The binder covers a surface built mostly from loops, where an acidic stretch lies beside exposed backbone and several aromatic side chains, with helical residues completing the patch. This surface belongs to an NADPH-dependent FMN reductase-like domain-containing protein from Actinomycetes, and the sequence may represent only one domain.

Target sequence: MTVVLLISGSTRAASTNSAALRTVQAVAPAGVDARWFGGLADLPAFDPDDDGTARPSVLALREQLSQADAVLFCTPEYAGTLPGSLKNLLDWTVGNADLYEKPTAWINVAALGRGEGAAATLALVLGYVGADVDSDGCARLPVGRDDVGPDGLVGTAEFRSGAIEALNKLVARAAH

Starting minibinder, 67 residues: RRRRRLRRRVRRIRRRLERIARELARRGKSREEIARVIFRILAFFIAGNPDLEDQFPDIFRDVMRVL

Folding the sequences together gives this model.
């Protein structure tokens, strides 16, 4: 059983990034436990003078990262880079080395030619913390508003096939 | 007092980094790789705090000595 933690960089209810990761969760094969991280908005602003041990949301993040064999991100681009909320999550991971050598990847669901600033910043931060970035597990799988069905999932065969491929590559990396 | 508060903060940072350093050593990581990881985490914690920045060389040295 391989545990993959799914982290959306969006706090919006109707985000294509969240729909993408919910679809990954729905299509995950037997033997993969794809877990949704629901605490992004609950994390307090990072304070380097706060070790996080009195913060339930930080402790929950650390526990979920500790239990995960791999992490899969999907984030929008805000103001040319990562959302502040996602950068805040990443700041909380530094002081406990939570992502050190953790297999990681991301799916970019933005329209072609978009999302590169967020992806570049994510790669920079993950490199800083020593995460094991799986470039083969990173994918560009555009998702438009009309691709998300009433169930909140991405319905296109192209996305679902690409998401399974990305997930399988990340799982294979975590296995070794 | 401010000095006592600083010493407590330094001890907490040092102890956390020592645990991380020992864990990396148990995993077979080289002294150089461990030093790189410890340096990055320590730099992240002390940024913007002059009292902690002054302590950087001593904290780093003390952490690396547990290896």

All structures and binding outcomes here are predictions, with no experimental measurements behind them. Residues named with numbers up to 45 are the binder's, and those from 46 upward are the target's.

Initially, the binder's first helix runs from target D49 past G95 to Y100, while its second reaches F46, V94 and Y128. Each mutant is made from, and compared with, the best design so far.

## R16W+I41E

R16W+I41E is predicted to weaken binding greatly. In the starting design, R16 on the first helix hydrogen-bonds to the backbone of target D51 and G95, while I41 on the second rests against G95. The mutant cannot be placed reliably, but a bulky ring and a buried charge plausibly suit this backbone surface poorly.

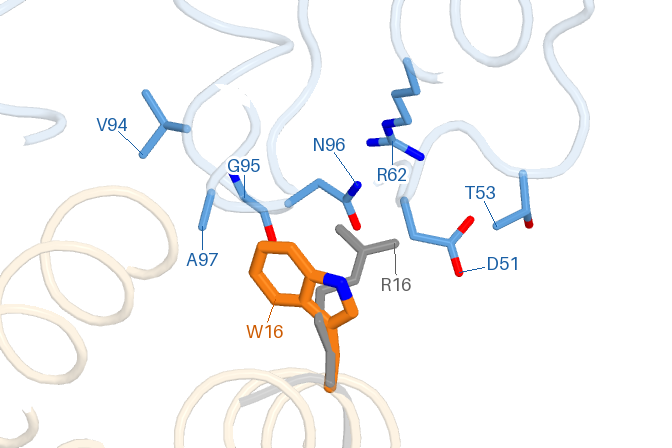
R16W overlaid on the earlier pose near target D51 and G95, with the old side chain gray, the new orange and target residues blue. Dashes in these pictures mark polar contacts in a single prediction; the text goes by what most predictions agree on, which may be fewer bonds.

## R9K+R16Q

With R9K+R16Q, predicted affinity increases, and both changes are kept. K9 preserves the salt bridge to target D49. Q16 still bonds to the G95 backbone but puts no positive charge beside target R62, which may relieve repulsion. Binder R12 also gains contacts with D49 and D51.

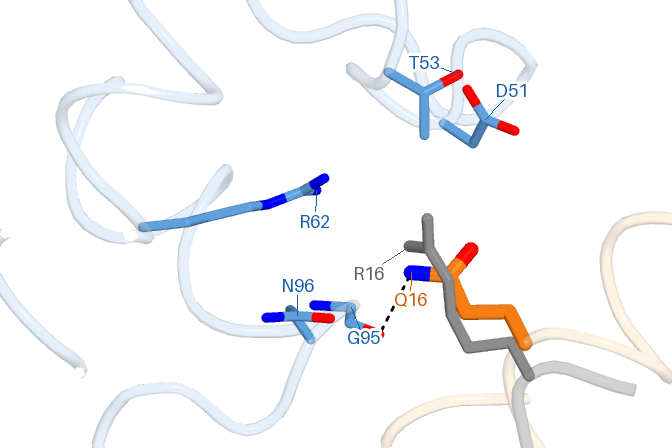
R16Q beside target D51, R62 and G95.

## V37W+R40D

The modelled interface deteriorates sharply with V37W+R40D. On the second helix, V37 normally lies against target Y100, and R40 bonds to the backbone at Y128. No dependable pose emerges, though aspartate's side chain cannot donate such hydrogen bonds and tryptophan may crowd Y100.

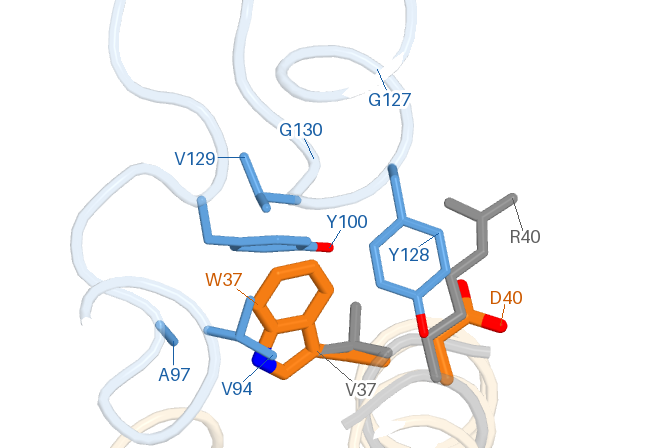
V37W+R40D near target Y100, G127 and Y128.

## F44L+F45Q

F44L+F45Q is a poorer predicted binder. It removes two second-helix rings, F44 against target F46, D91 and V94, and F45 against P48 and G95. Lost nonpolar packing is a likely cause, although the new pose is uncertain.

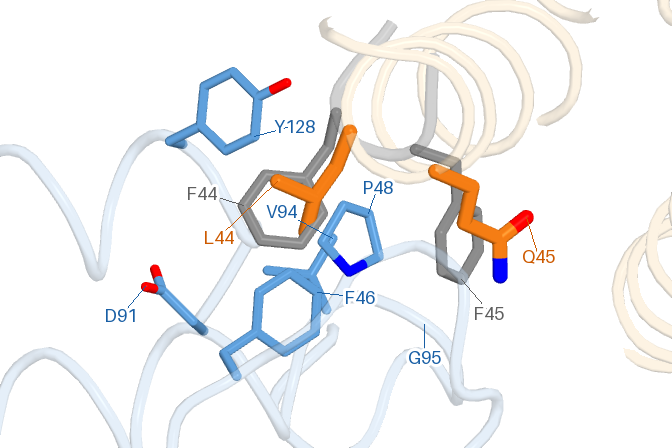
F44L+F45Q near target F46, P48 and V94.

## R40W+F44L

Predicted affinity decreases steeply for R40W+F44L. The changes replace both the arginine that bonds to target Y128 and the ring that meets F46 and V94. Without a trustworthy pose, their effects remain unresolved.

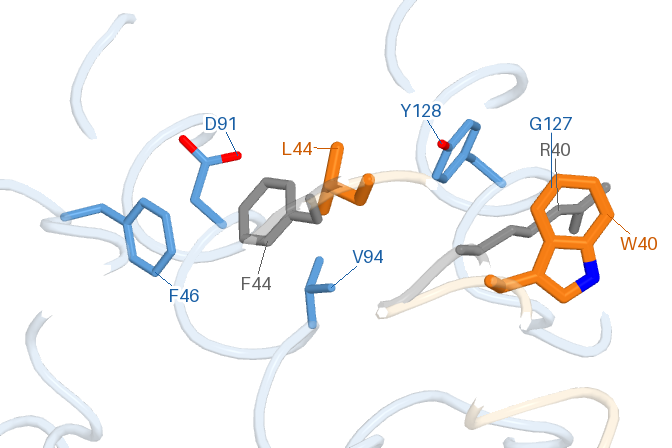
R40W+F44L near target F46, V94 and Y128.

## Q16H+I41S

Q16H+I41S is predicted to diminish binding severely. Both original residues meet target G95, one through a hydrogen bond and one through packing. The mutant's placement is unclear, but histidine may miss that bond, and serine may leave a gap.

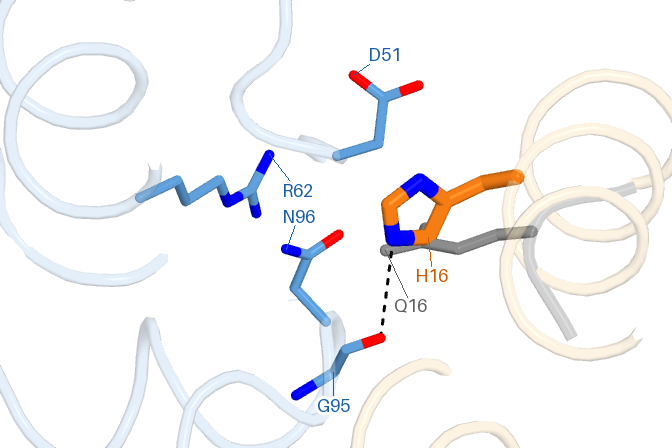
Q16H near target D51 and G95.

## I20V+L24F

The modelled interface improves with I20V+L24F, which becomes the best design so far. On the first helix, the smaller V20 keeps target N96 but gives up A97, while F24 covers both A97 and Y100. The two sizes may complement each other. Binder E33 also packs and hydrogen-bonds with Y100, though it approaches the like-charged E101.

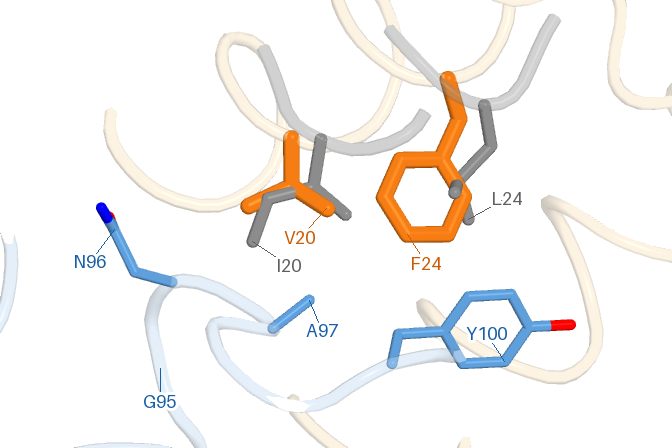
I20V+L24F beside target N96, A97 and Y100.

## R19Q+V20P

R19Q+V20P is predicted to weaken binding. Q19, replacing a residue with no stable contact, only grazes target N96, and P20 trades valine's packing for glancing contacts. Q16 gains packing on D51 but loses its bond to G95, perhaps because proline distorts the helix.

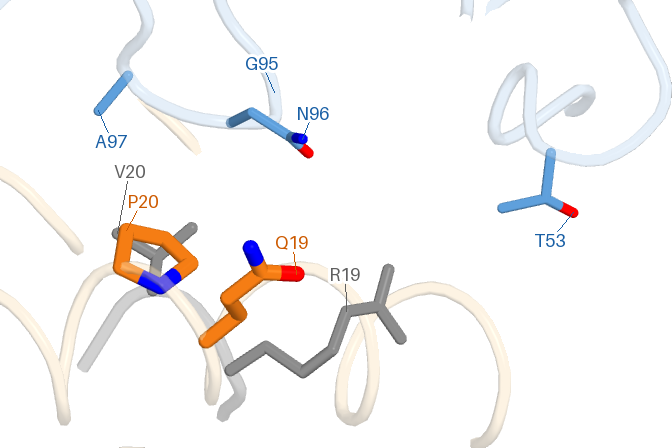
R19Q+V20P near target G95, N96 and A97.

## L17S+V20W

L17S+V20W is a much poorer predicted binder. S17 loses leucine's faint contact with target G95. W20 packs against N96 and A97 and bonds to the G95 backbone, but Q16 loses its own bond there, and E33 its packing on Y100. The large ring may gain contacts at its neighbours' expense.

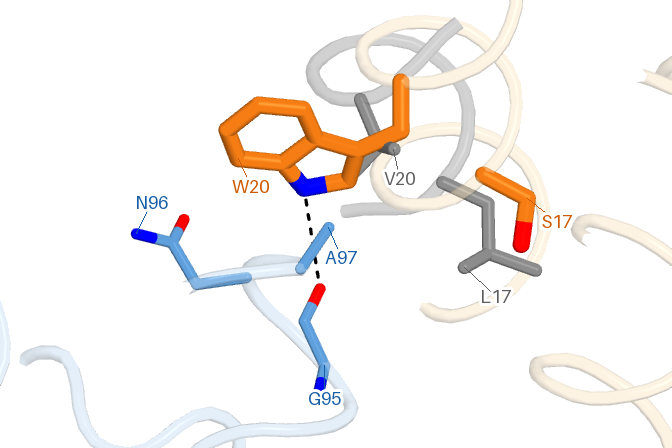
L17S+V20W beside target G95, N96 and A97.

## Q16Y+F44A

With Q16Y+F44A, predicted affinity decreases greatly. Tyrosine replaces the amide that bonds to target G95, and alanine removes the ring lying against F46, D91 and V94. Either loss could matter, and no reliable arrangement is found.

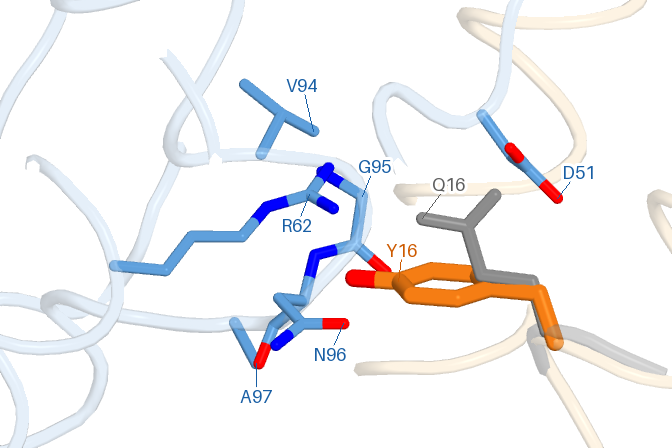
Q16Y overlaid on the earlier pose near target D51, R62 and G95.

## R27F+F44Q

R27F+F44Q makes the modelled interface deteriorate badly. R27, on the first helix, has no lasting target contact, so suspicion falls on losing the packing of F44. That remains an inference, since the changes come together and the pose is unsettled.

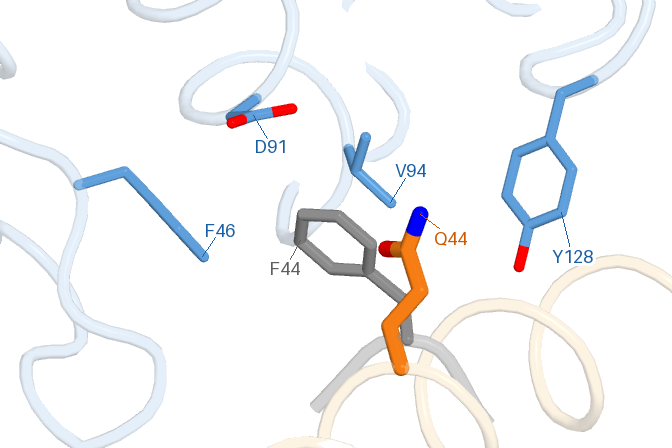
F44Q overlaid on the earlier pose near target F46, D91 and V94.

## E23R+F45L

E23R+F45L is predicted to boost binding, and both changes carry forward. Whereas E23 has no steady partner, R23 reaches from the first helix to hydrogen-bond with the side chain and backbone of target N96. Binder R19 gains a salt bridge to D51, and Q16 packs there too. These gains may outweigh looser packing at L45, which leaves G95 and merely brushes F46 and P48.

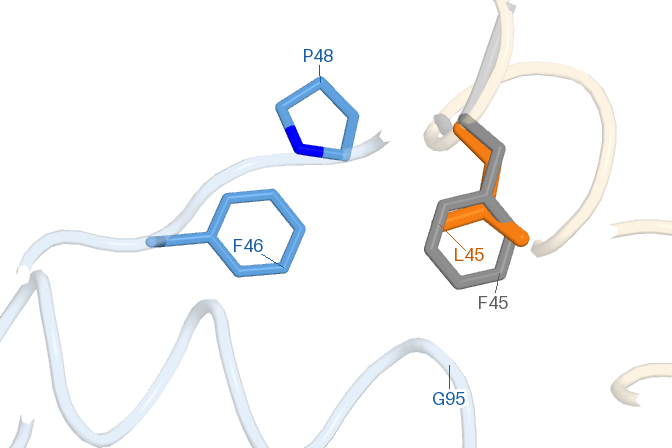
F45L beside target F46, P48 and G95.

## R1S+R12M+S30P+R40K

R1S+R12M+S30P+R40K is a better predicted binder and becomes the best design so far. On the first helix, M12 exchanges a hydrogen bond to the target D49 backbone for packing along D49, D50 and D51. K40 preserves the Y128 contacts, while loop residues S1 and P30 make no steady target contact. Broader packing may offset the lost salt bridge between R19 and D51, but no change is isolated.

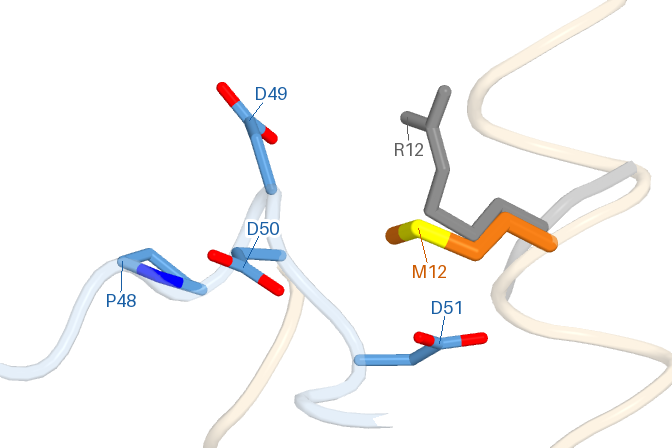
R12M beside target D49, D50 and D51.

## L17I+L45Y

Predicted affinity decreases with L17I+L45Y. Y45 packs against target P48 and G95, but I17 loses a light touch on G95, and binder I41 no longer meets V94. More contact at position 45 evidently need not help the whole interface.

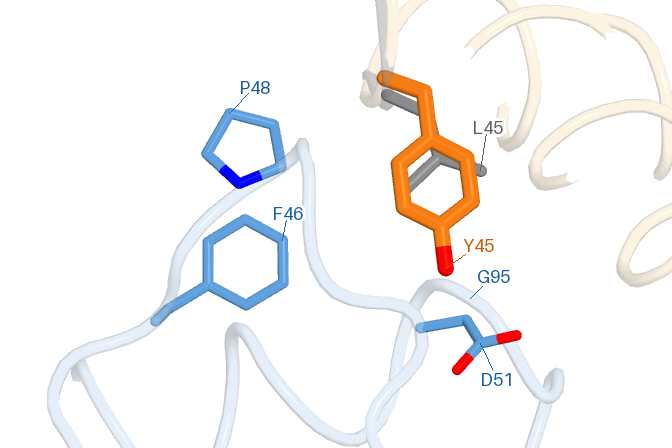
L45Y near target P48 and G95.

## K9R+V20R+E33K+I41F

The modelled interface deteriorates with K9R+V20R+E33K+I41F, and the binder sits differently. R9 leaves target D49 for D51, T53, G95 and N96. R20 leaves N96 to bond with the D98 and Y100 backbone, near the like-charged K102. K33 loses Y100, and F41 moves from V94 and G95 to A97 and Y100. So broad a rearrangement obscures the individual effects.

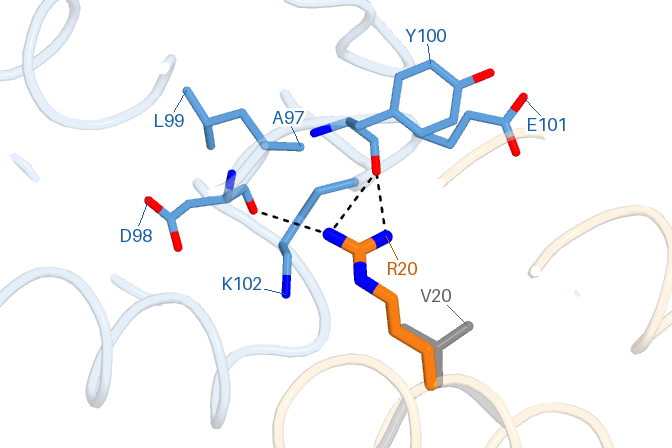
V20R near target D98, Y100 and K102, with the old binder overlaid on the new pose.

## K40Q+F44Q

K40Q+F44Q is predicted to weaken binding greatly. Q40 stays against target Y128 but loses the hydrogen bond from its own backbone. Q44 still meets F46 and V94 and bonds to the D91 backbone, while Q16 loses packing on G95. These modest shifts hardly explain so large a decline, though a polar amide may substitute poorly for a nonpolar ring.

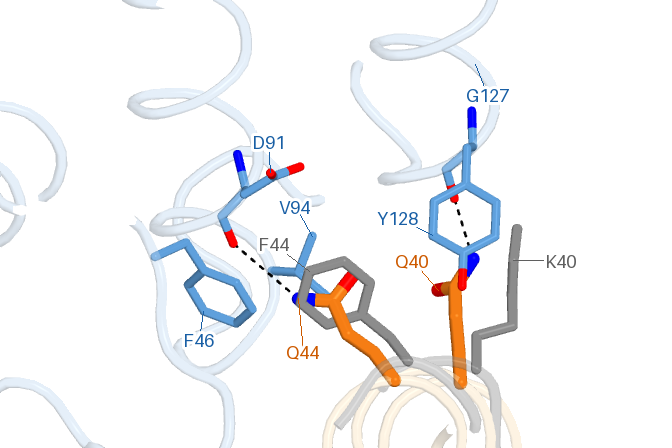
K40Q+F44Q near target F46, D91, V94 and Y128.

## R15E+R23Q+F24A+L45F

R15E+R23Q+F24A+L45F is a far poorer predicted binder. Q23 loses the bonds to target N96, and A24 keeps Y100 but not A97. F45 meets G95 as I41 loses it. Position 15 makes no steady contact either way, so the losses at 23, 24 and 41 seem likelier causes.

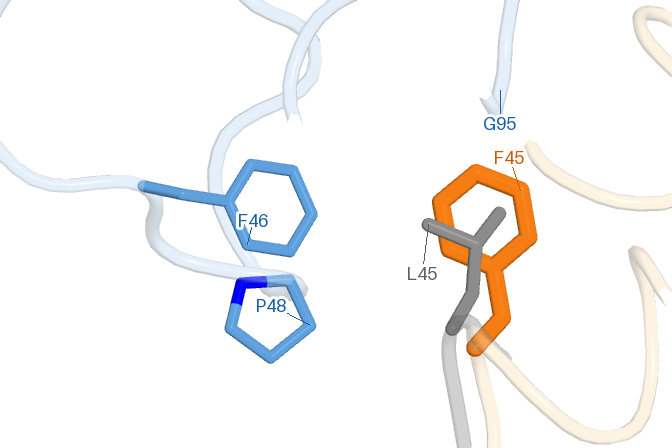
L45F beside target F46, P48 and G95.

## R23M+I41T

R23M+I41T is predicted to diminish binding. M23 only skims target N96, without arginine's hydrogen bonds. T41 retains contact with V94 and G95 but offers less nonpolar surface, so both changes may contribute.

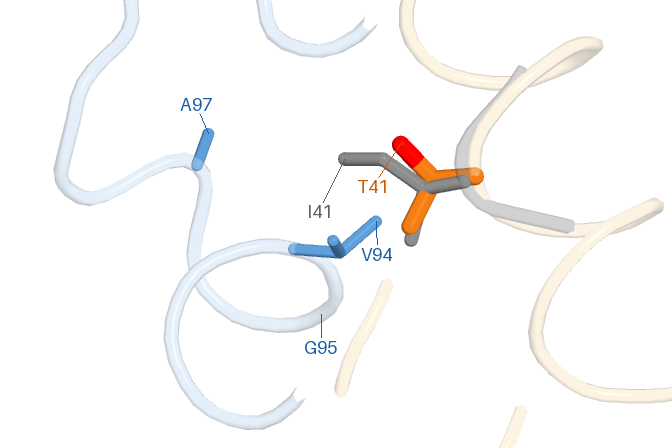
I41T beside target V94 and G95.

## What the predictions favor

The best design overall, a far better predicted binder than the start and with a confidently modelled interface, carries R1S+R9K+R12M+R16Q+I20V+E23R+L24F+S30P+R40K+F45L.

Final sequence: SRRRRLRRKVRMIRRQLERVARRFARRGKPREEIARVIFKILAFLIAGNPDLEDQFPDIFRDVMRVL

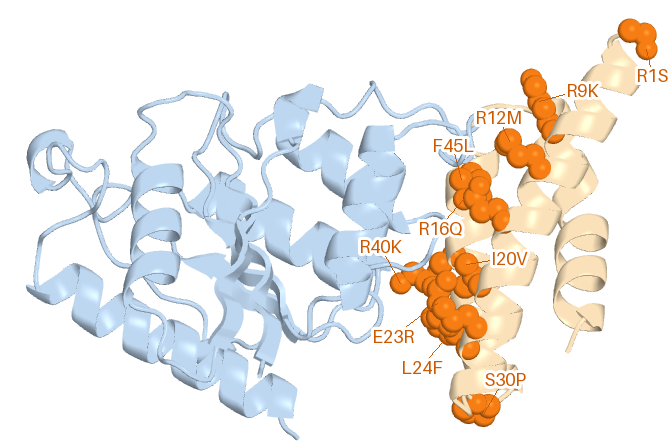
The final complex, with the target pale blue, the binder pale orange and side chains differing from the start as orange spheres.

Because every mutant combines changes, preferences at single positions are inferred. On the first helix, the predictions favor a positive charge at 9 for target D49, methionine at 12 along the acidic loop, and a neutral hydrogen-bond donor at 16 for G95. They also favor compact valine at 20 and arginine at 23 against N96, and an aromatic ring at 24 over A97 and Y100.

Beyond that helix, K29 pairs with target E101, and E33 and V37 hold Y100. The favored second helix offers a long basic side chain at 40 for Y128, isoleucine at 41 for V94 and G95, and phenylalanine at 44 for F46, D91 and V94, while leucine suffices at 45.

The predictions disfavor every mutant that replaces I41 or F44, as well as those with rings at 16, with proline, tryptophan or arginine at 20, or without the positive charge at 40.